The chemical problem at this site on a bacterial cytotoxin was a mixed surface: greasy side chains on strands and helices lay among charged and polar groups, so a nanobody had to cover the former while accommodating the latter. Every structure and outcome here came from computational prediction, not measurement.

Target: MNFLETPRFKRAYKSLPEEAKERVKTSLRMLAVNPKHPSLHVKKIKGARDIWEARAGLDYRVTFQIVRDYFILRNVGHHDPTLRNP

Starting nanobody, numbered sequentially along its chain: EVQLVESGGGLVQPGGSLRLSCAASGFSLSESDMGWFRQAPGQEREFVAWIFAVLDLTYYSDSAKGRFTISRDNAKNTVYLQMNSLKPEDTGVYFCAKFEVGSPLDKFFGSWGQGTQVTVSS

Computed backbone of the complex, before any changes:
Amino acid sequence: MNFLETPRFKRAYKSLPEEAKERVKTSLRMLAVNPKHPSLHVKKIKGARDIWEARAGLDYRVTFQIVRDYFILRNVGHHDPTLRNP
Amino acid sequence: EVQLVESGGGLVQPGGSLRLSCAASGFSLSESDMGWFRQAPGQEREFVAWIFAVLDLTYYSDSAKGRFTISRDNAKNTVYLQMNSLKPEDTGVYFCAKFEVGSPLDKFFGSWGQGTQVTVSS
Repeated sequence: MNFLETPRFKRAYKSLPEEAKERVKTSLRMLAVNPKHPSLHVKKIKGARDIWEARAGLDYRVTFQIVRDYFILRNVGHHDPTLRNP
Repeated sequence: EVQLVESGGGLVQPGGSLRLSCAASGFSLSESDMGWFRQAPGQEREFVAWIFAVLDLTYYSDSAKGRFTISRDNAKNTVYLQMNSLKPEDTGVYFCAKFEVGSPLDKFFGSWGQGTQVTVSS
């Protein structure tokens, strides 16, 4: 249930448009309450064991690891660039 | 050098309030994720509250929700924990912590204060 921000996530988040920042915050609030919420489409990323993705609106993705009871936020951005560097 | 100094603990009756302070030096609070943990004798440190720098969100443990509020004052480089409706179960040493991404993944907190004692007793 707890999030931790990596330096890479912080930099990526700061570079987002304000509208995208709000969508990301909304998705993270939903992830903290119910990671199985259907709008999040949480799934593992192929080829990167222990790295997961969630949707933040249609165009954006957040990547994270799950370690014990922490979600470690790794990256955020548009779909293709984010999943190339999760 | 990074330093975290907690203050504001003390002895209080059940139902009372305390405001803890964590004065930070050696880094900018505005860019750091910070939190409060507590430890009773013979127990592991447990999470109490967390405040993010960039996401501008706060989180609380189930035992803290509705009673405690974490906040910060970037001008004073200080993080606070306002504790209301205190119970004997809240007794313990309260530590301020700074998040640092380190090796290995299970050691996310690299800097801790010395702690401040909170005792809730009738």

In the starting model, the binder's CDR2 lay against target Phe3, Glu5 and the neighbouring helices. CDR3 covered a hydrophobic strand patch, and CDR1 reached target Lys10 and Lys14. Each round edited the baseline, meaning the best design so far.

## Round 1: F99I/L105Y/F108P

The takeaway for F99I/L105Y/F108P was that predicted binding deteriorated. Binder Phe108 had covered target Leu4, Val67, Tyr70 and Ile72, whereas Phe99 and Leu105 only grazed the surface. Losing that cover was a plausible cause, but the variant could not be placed reliably, and no edit was isolated. All were dropped.

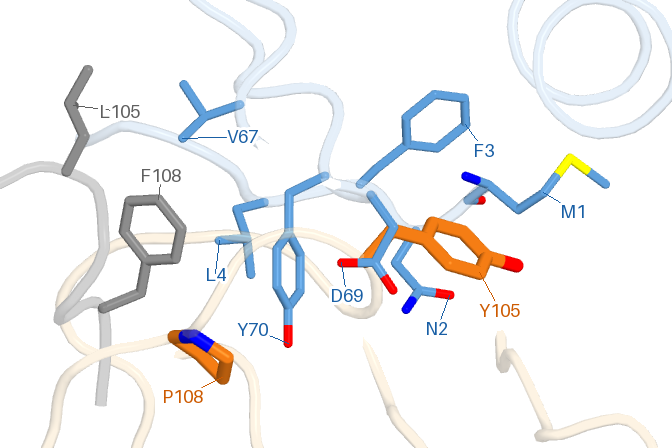
F108P and L105Y laid onto the earlier pose near target Leu4, Val67 and Tyr70, with old side chains gray, new ones orange and target residues blue. Dashes in these pictures mark polar contacts in a single prediction; the text follows the consensus of the predictions, so the two can differ.

## Round 2: L57Y

L57Y appeared detrimental to predicted binding. Binder Leu57 had rested against Arg29 on a target helix, and the tyrosine variant had no dependable pose. The longer, rigid ring may have fitted poorly beside that arginine, so leucine stayed.

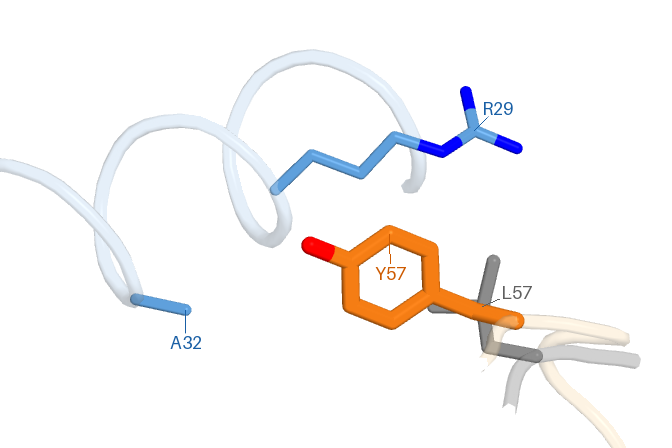
L57Y beside target Arg29 and Ala32.

## Round 3: E31Y/W50F/L105N

With E31Y/W50F/L105N installed, the nanobody was predicted to be an inferior binder. Its Glu31 had formed a salt bridge with target Lys14 and a backbone hydrogen bond to Lys10, while its Trp50 and Leu105 made only glancing contact. Tyrosine could not supply that charge pair, but without a trustworthy pose the cause remained open. The baseline stood.

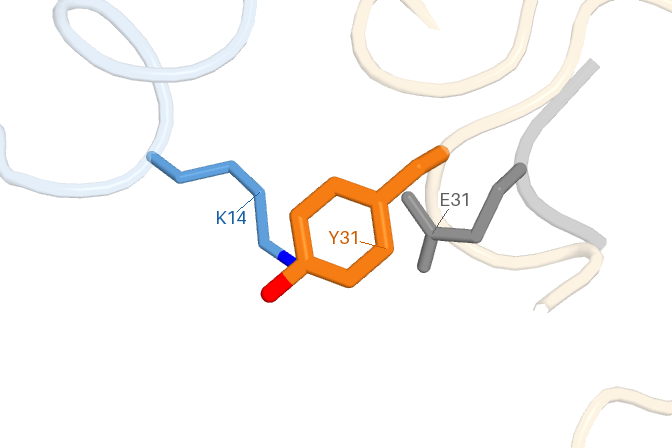
E31Y beside target Lys14.

## Round 4: W50Q/L55N

With W50Q/L55N in place, the binder underperformed the baseline in the prediction and had no convincing pose. Binder Leu55 had nestled among target Glu5, Phe9, Tyr13 and Leu28. An amide in that largely hydrophobic pocket would probably shed water for little return, although losing the binder's Trp50 ring could also have mattered. Neither edit was kept.

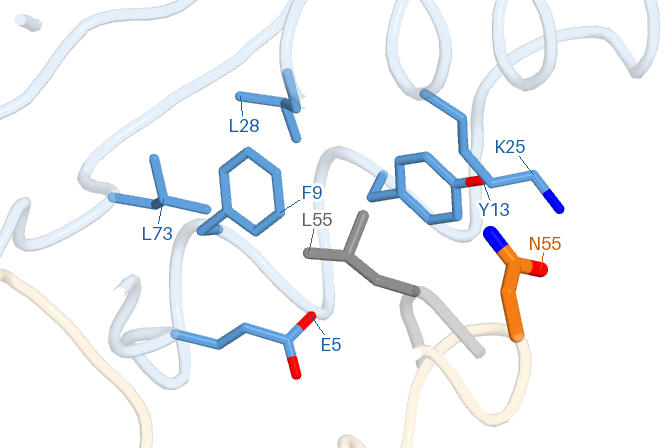
L55N laid onto the earlier pose among target Glu5, Phe9, Tyr13 and Leu28.

## Round 5: L55H

For L55H, the upshot was weaker predicted binding. The histidine's contacts could not be assigned, but this time the loss traced to binder position 55 alone. A polar, flat ring apparently suited the pocket around target Phe9, Tyr13 and Leu28 less well than leucine, which was retained.

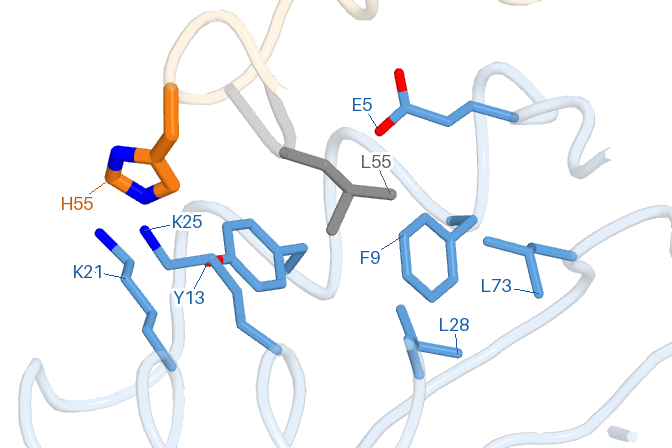
L55H laid onto the earlier pose among target Phe9, Tyr13 and Leu28.

## Round 6: D106P/F108I

D106P/F108I appeared beneficial to modelled binding. Binder Asp106 had merely brushed target Arg68, whereas proline settled against Val67 and Ile72. Binder Ile108 kept the contacts with target Leu4, Tyr70 and Ile72 but gave up Val67, and binder Phe99 now reached Tyr70.

The hydrophobic patch was thus shared across more of CDR3, and proline may also have stiffened the loop. The edits were not separated, and both entered the baseline.

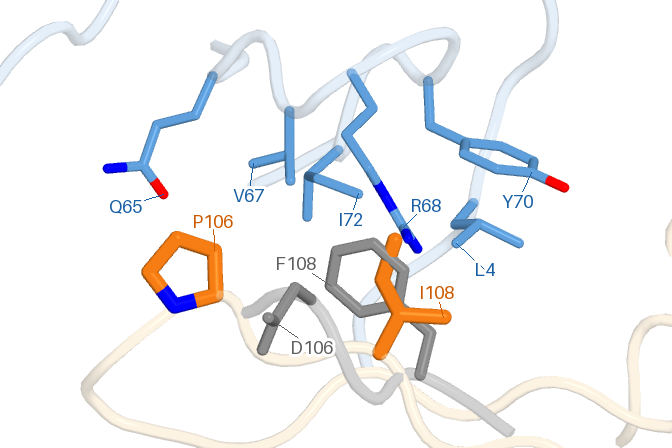
F108I and D106P against target Leu4, Val67, Tyr70 and Ile72.

## Round 7: D33A/L55V

With D33A/L55V installed, the nanobody was predicted to be a far superior binder. Its Asp33 had hydrogen-bonded to the backbone of target Glu5, but also held a negative charge close to that glutamate's own. Alanine removed the charge and made little contact. Binder Val55 still met target Phe9, Tyr13 and Leu28, and exchanged packing against Glu5 for a backbone hydrogen bond to it.

Binder Trp50 also gained packing against target Asn2 and Phe3 and a hydrogen bond to the Phe3 backbone, while binder Tyr59 lost Asn2. Less repulsion, less bulk or both may have let CDR2 seat better along the strand. The pair was carried forward.

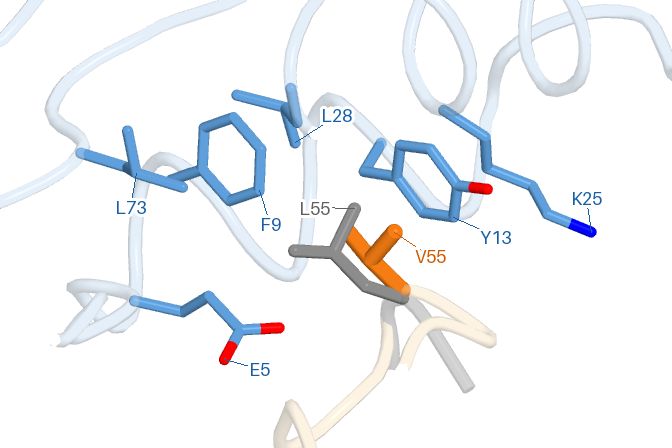
L55V among target Glu5, Phe9, Tyr13 and Leu28.

## Round 8: E31Y/F52W

Carrying E31Y/F52W, the binder was predicted to underperform the baseline. Its Tyr31 kept the backbone bond to target Lys10, but replaced the Lys14 salt bridge with a hydrogen bond and packing. Its Trp52 reached target Leu28 and Leu73 as well as Phe3 and Glu5, while its Trp50 traded packing on Phe3 for Tyr70. The added contact may not have repaid the lost charge pair, or the larger ring may have crowded the site. Both edits were discarded.

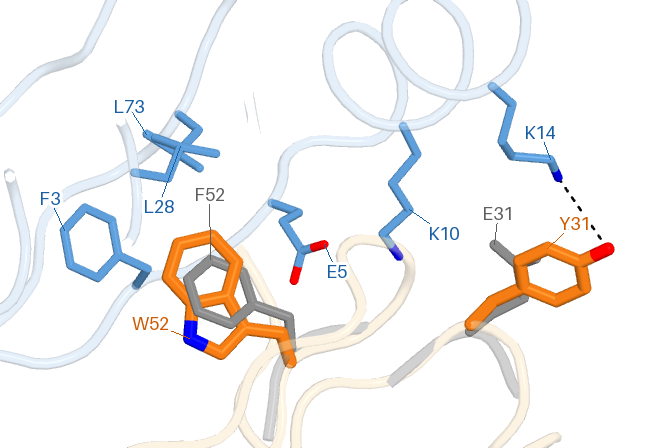
F52W and E31Y with target Phe3, Glu5, Lys14, Leu28 and Leu73.

## Round 9: F52M

The takeaway for F52M was that predicted binding improved. Methionine touched target Phe3 and Glu5, just as phenylalanine had. Elsewhere, binder Trp50 gained target Tyr70 and binder Val101 lost Thr6. Those contacts did not clearly explain the gain, though a flexible, unbranched chain may have fitted the space more comfortably than a ring. Met52 joined the baseline.

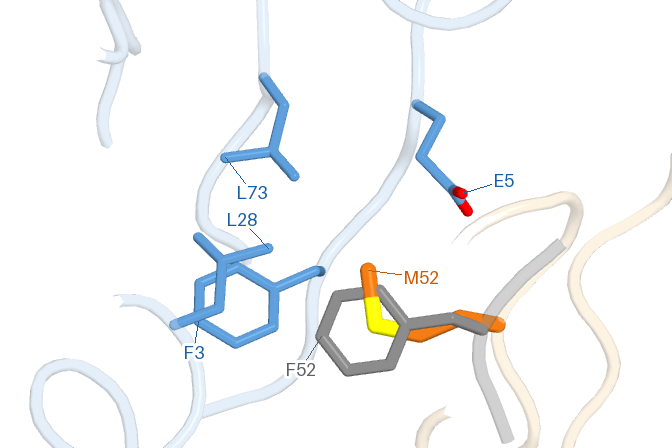
F52M near target Phe3, Glu5, Leu28 and Leu73.

## Round 10: F99V/K107R

F99V/K107R appeared inconsequential for computed binding. Valine at binder position 99 preserved the contacts with target Leu4 and Tyr70, suggesting that the full ring was unnecessary. Neither lysine nor arginine at 107 engaged the target consistently. Binder Val101 regained target Thr6, but the baseline did not change.

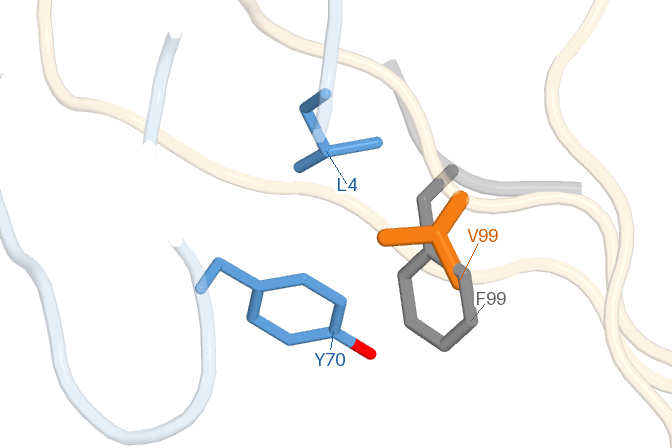
F99V beside target Leu4 and Tyr70.

## Round 11: E100D

With E100D installed, the nanobody was modelled as an equivalent binder. Neither acid made lasting contact with the target, so shortening the side chain while keeping its charge presumably had little to disturb. The edit was not adopted in this round.

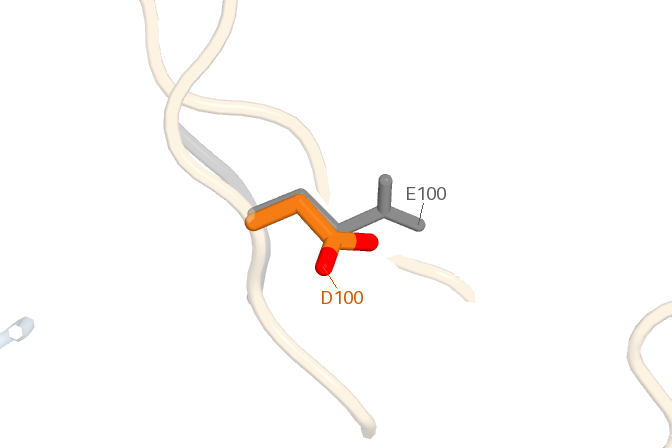
E100D, with no target residue close enough to be drawn.

## Round 12: S28A/V101P

With S28A/V101P in place, the binder matched the baseline in predicted binding. Its position 28 made no stable contact either way. Its Val101 had touched target Leu4 and Ile72, and proline touched Leu4 and Thr6, apparently an even trade. Neither edit was carried forward.

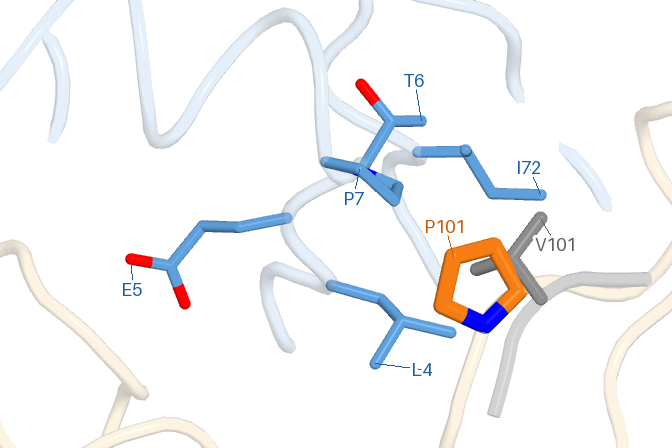
V101P near target Leu4, Thr6, Pro7 and Ile72.

## Round 13: A53Y/V55L

For A53Y/V55L, the upshot was a large drop in predicted binding. Binder Ala53 had made a backbone hydrogen bond to target Glu5, which tyrosine only skimmed. Binder Leu55 kept valine's contacts and added packing against Glu5. Elsewhere, the binder lost Val54's backbone bond to target Glu5, Glu31's salt bridge to Lys14 and Trp50's packing against Phe3.

Extra bulk probably pried the loop away from the strand. Leucine had been accommodated earlier, which cast suspicion on tyrosine, but this also reversed part of round 7. Both edits were rejected.

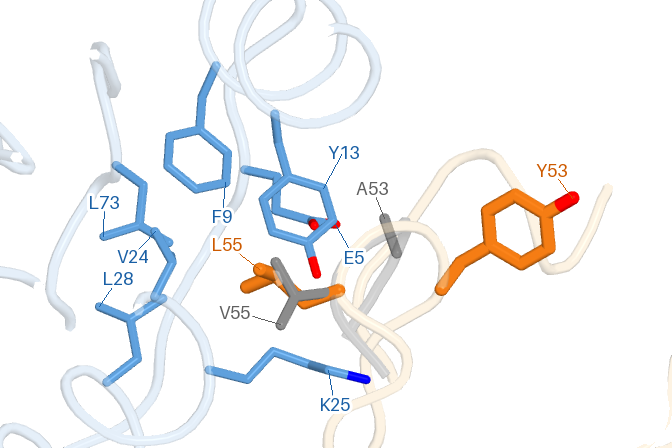
V55L and A53Y among target Glu5, Phe9, Tyr13 and Leu28.

## Round 14: V101P

V101P alone appeared to make no real difference to predicted binding. Proline again kept target Leu4 and swapped Ile72 for Thr6. This suggested that round 12 had not concealed opposing effects of its edits. Valine remained in the baseline.

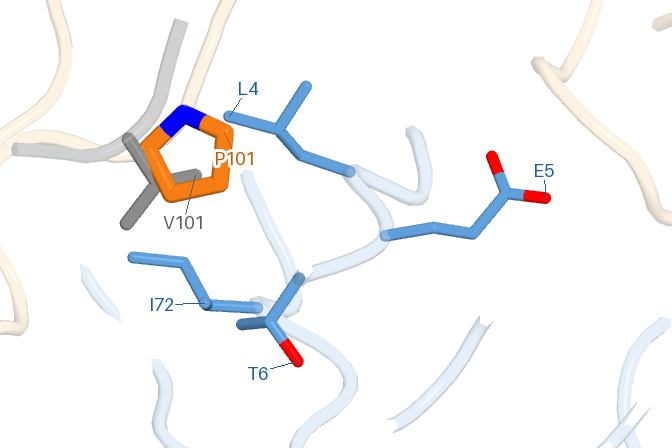
V101P beside target Leu4, Glu5, Thr6 and Ile72.

## Round 15: M52I/V54E/V55Y

With M52I/V54E/V55Y installed, the nanobody was predicted to be a far inferior binder, with no reliable pose. Its Val54 and Val55 had both made backbone bonds to target Glu5, and its Met52 had lain against Phe3 and Glu5. Glutamate at 54 might have paired with target Lys10 or Lys14, but also brought negative charge near Glu5. Tyrosine may have overfilled the pocket at 55, and isoleucine added branching at 52. These possibilities could not be separated, and the baseline stood.

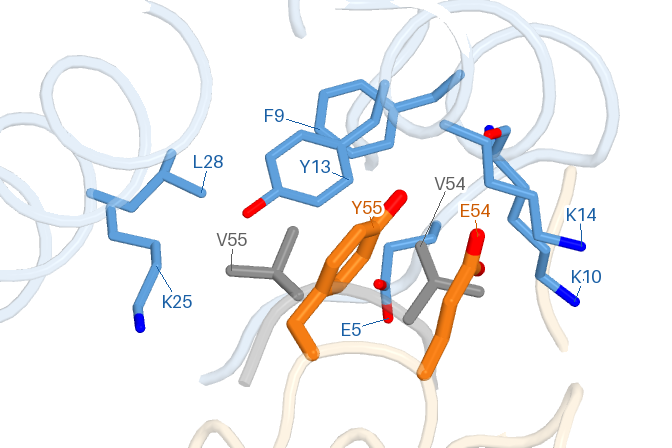
V55Y and V54E laid onto the earlier pose near target Glu5, Lys10, Tyr13 and Lys14.

## Round 16: D56G/Y59F/E100D

With D56G/Y59F/E100D in place, the binder outperformed the baseline in the prediction. Its Asp56 had grazed target Lys25, whereas glycine made no persistent contact. Its Phe59 kept tyrosine's contacts with target Phe3 and Ala32. Binder Met52 gained target Leu28 and Val101 regained Thr6, while Phe99 lost Leu4.

E100D again made no steady contact and had been neutral alone, so the likelier contributors were glycine's backbone freedom or the removal of a hydroxyl beside a nonpolar surface. All three edits were kept.

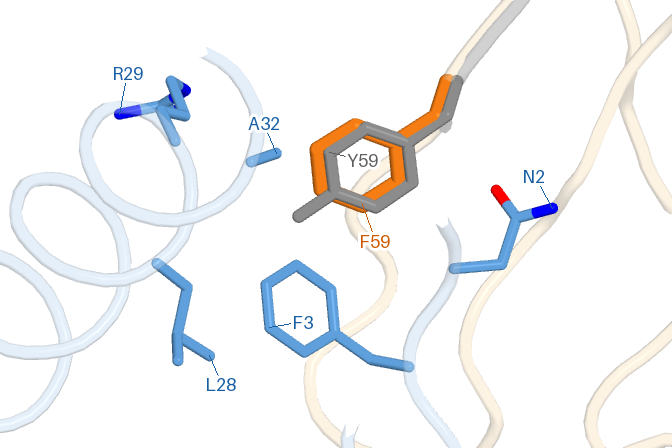
Y59F near target Asn2, Phe3, Leu28 and Ala32.

## What the predictions favored

The best design carried D33A/F52M/L55V/D56G/Y59F/E100D/D106P/F108I. It was predicted to bind far better than the start, with a confidently modelled interface.

Final sequence: EVQLVESGGGLVQPGGSLRLSCAASGFSLSESAMGWFRQAPGQEREFVAWIMAVVGLTFYSDSAKGRFTISRDNAKNTVYLQMNSLKPEDTGVYFCAKFDVGSPLPKIFGSWGQGTQVTVSS

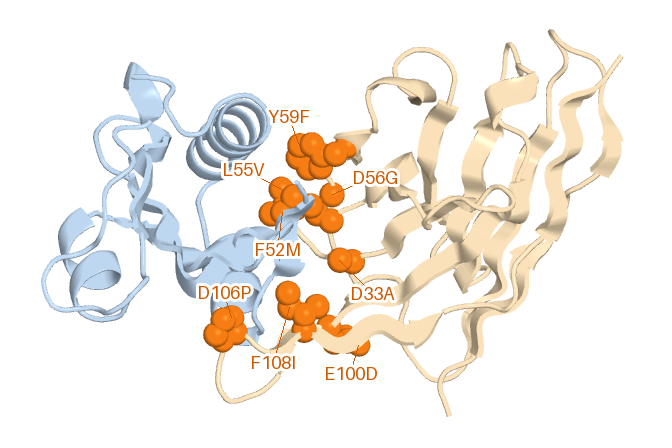
The final complex, with the target pale blue, the binder pale orange and side chains that differ from the start as orange spheres.

CDR2 carried much of the interface. Binder Ala53, Val54 and Val55 made backbone hydrogen bonds to target Glu5, with Val55 tucked against Phe9, Tyr13 and Leu28. Binder Trp50, Met52 and Phe59 gathered around target Phe3. In CDR3, Val101, Pro106 and Ile108 shared the target's Leu4, Val67, Tyr70 and Ile72 patch, while CDR1's Glu31 paired with target Lys14.

The predictions favored compact nonpolar side chains at binder positions 53 to 55, flexible methionine at 52, leucine at 57, aromatics at 50 and 59, and aliphatic cover from 106 and 108. They also favored keeping the acid at 31 and having a small neutral residue at 33, though many of these preferences rested on combined edits. Positions 99 to 101 and 107 tolerated modest changes. The things to avoid were negative charge beside target Glu5, polar groups in the pocket at 55, and added bulk where CDR2 met the target's strand.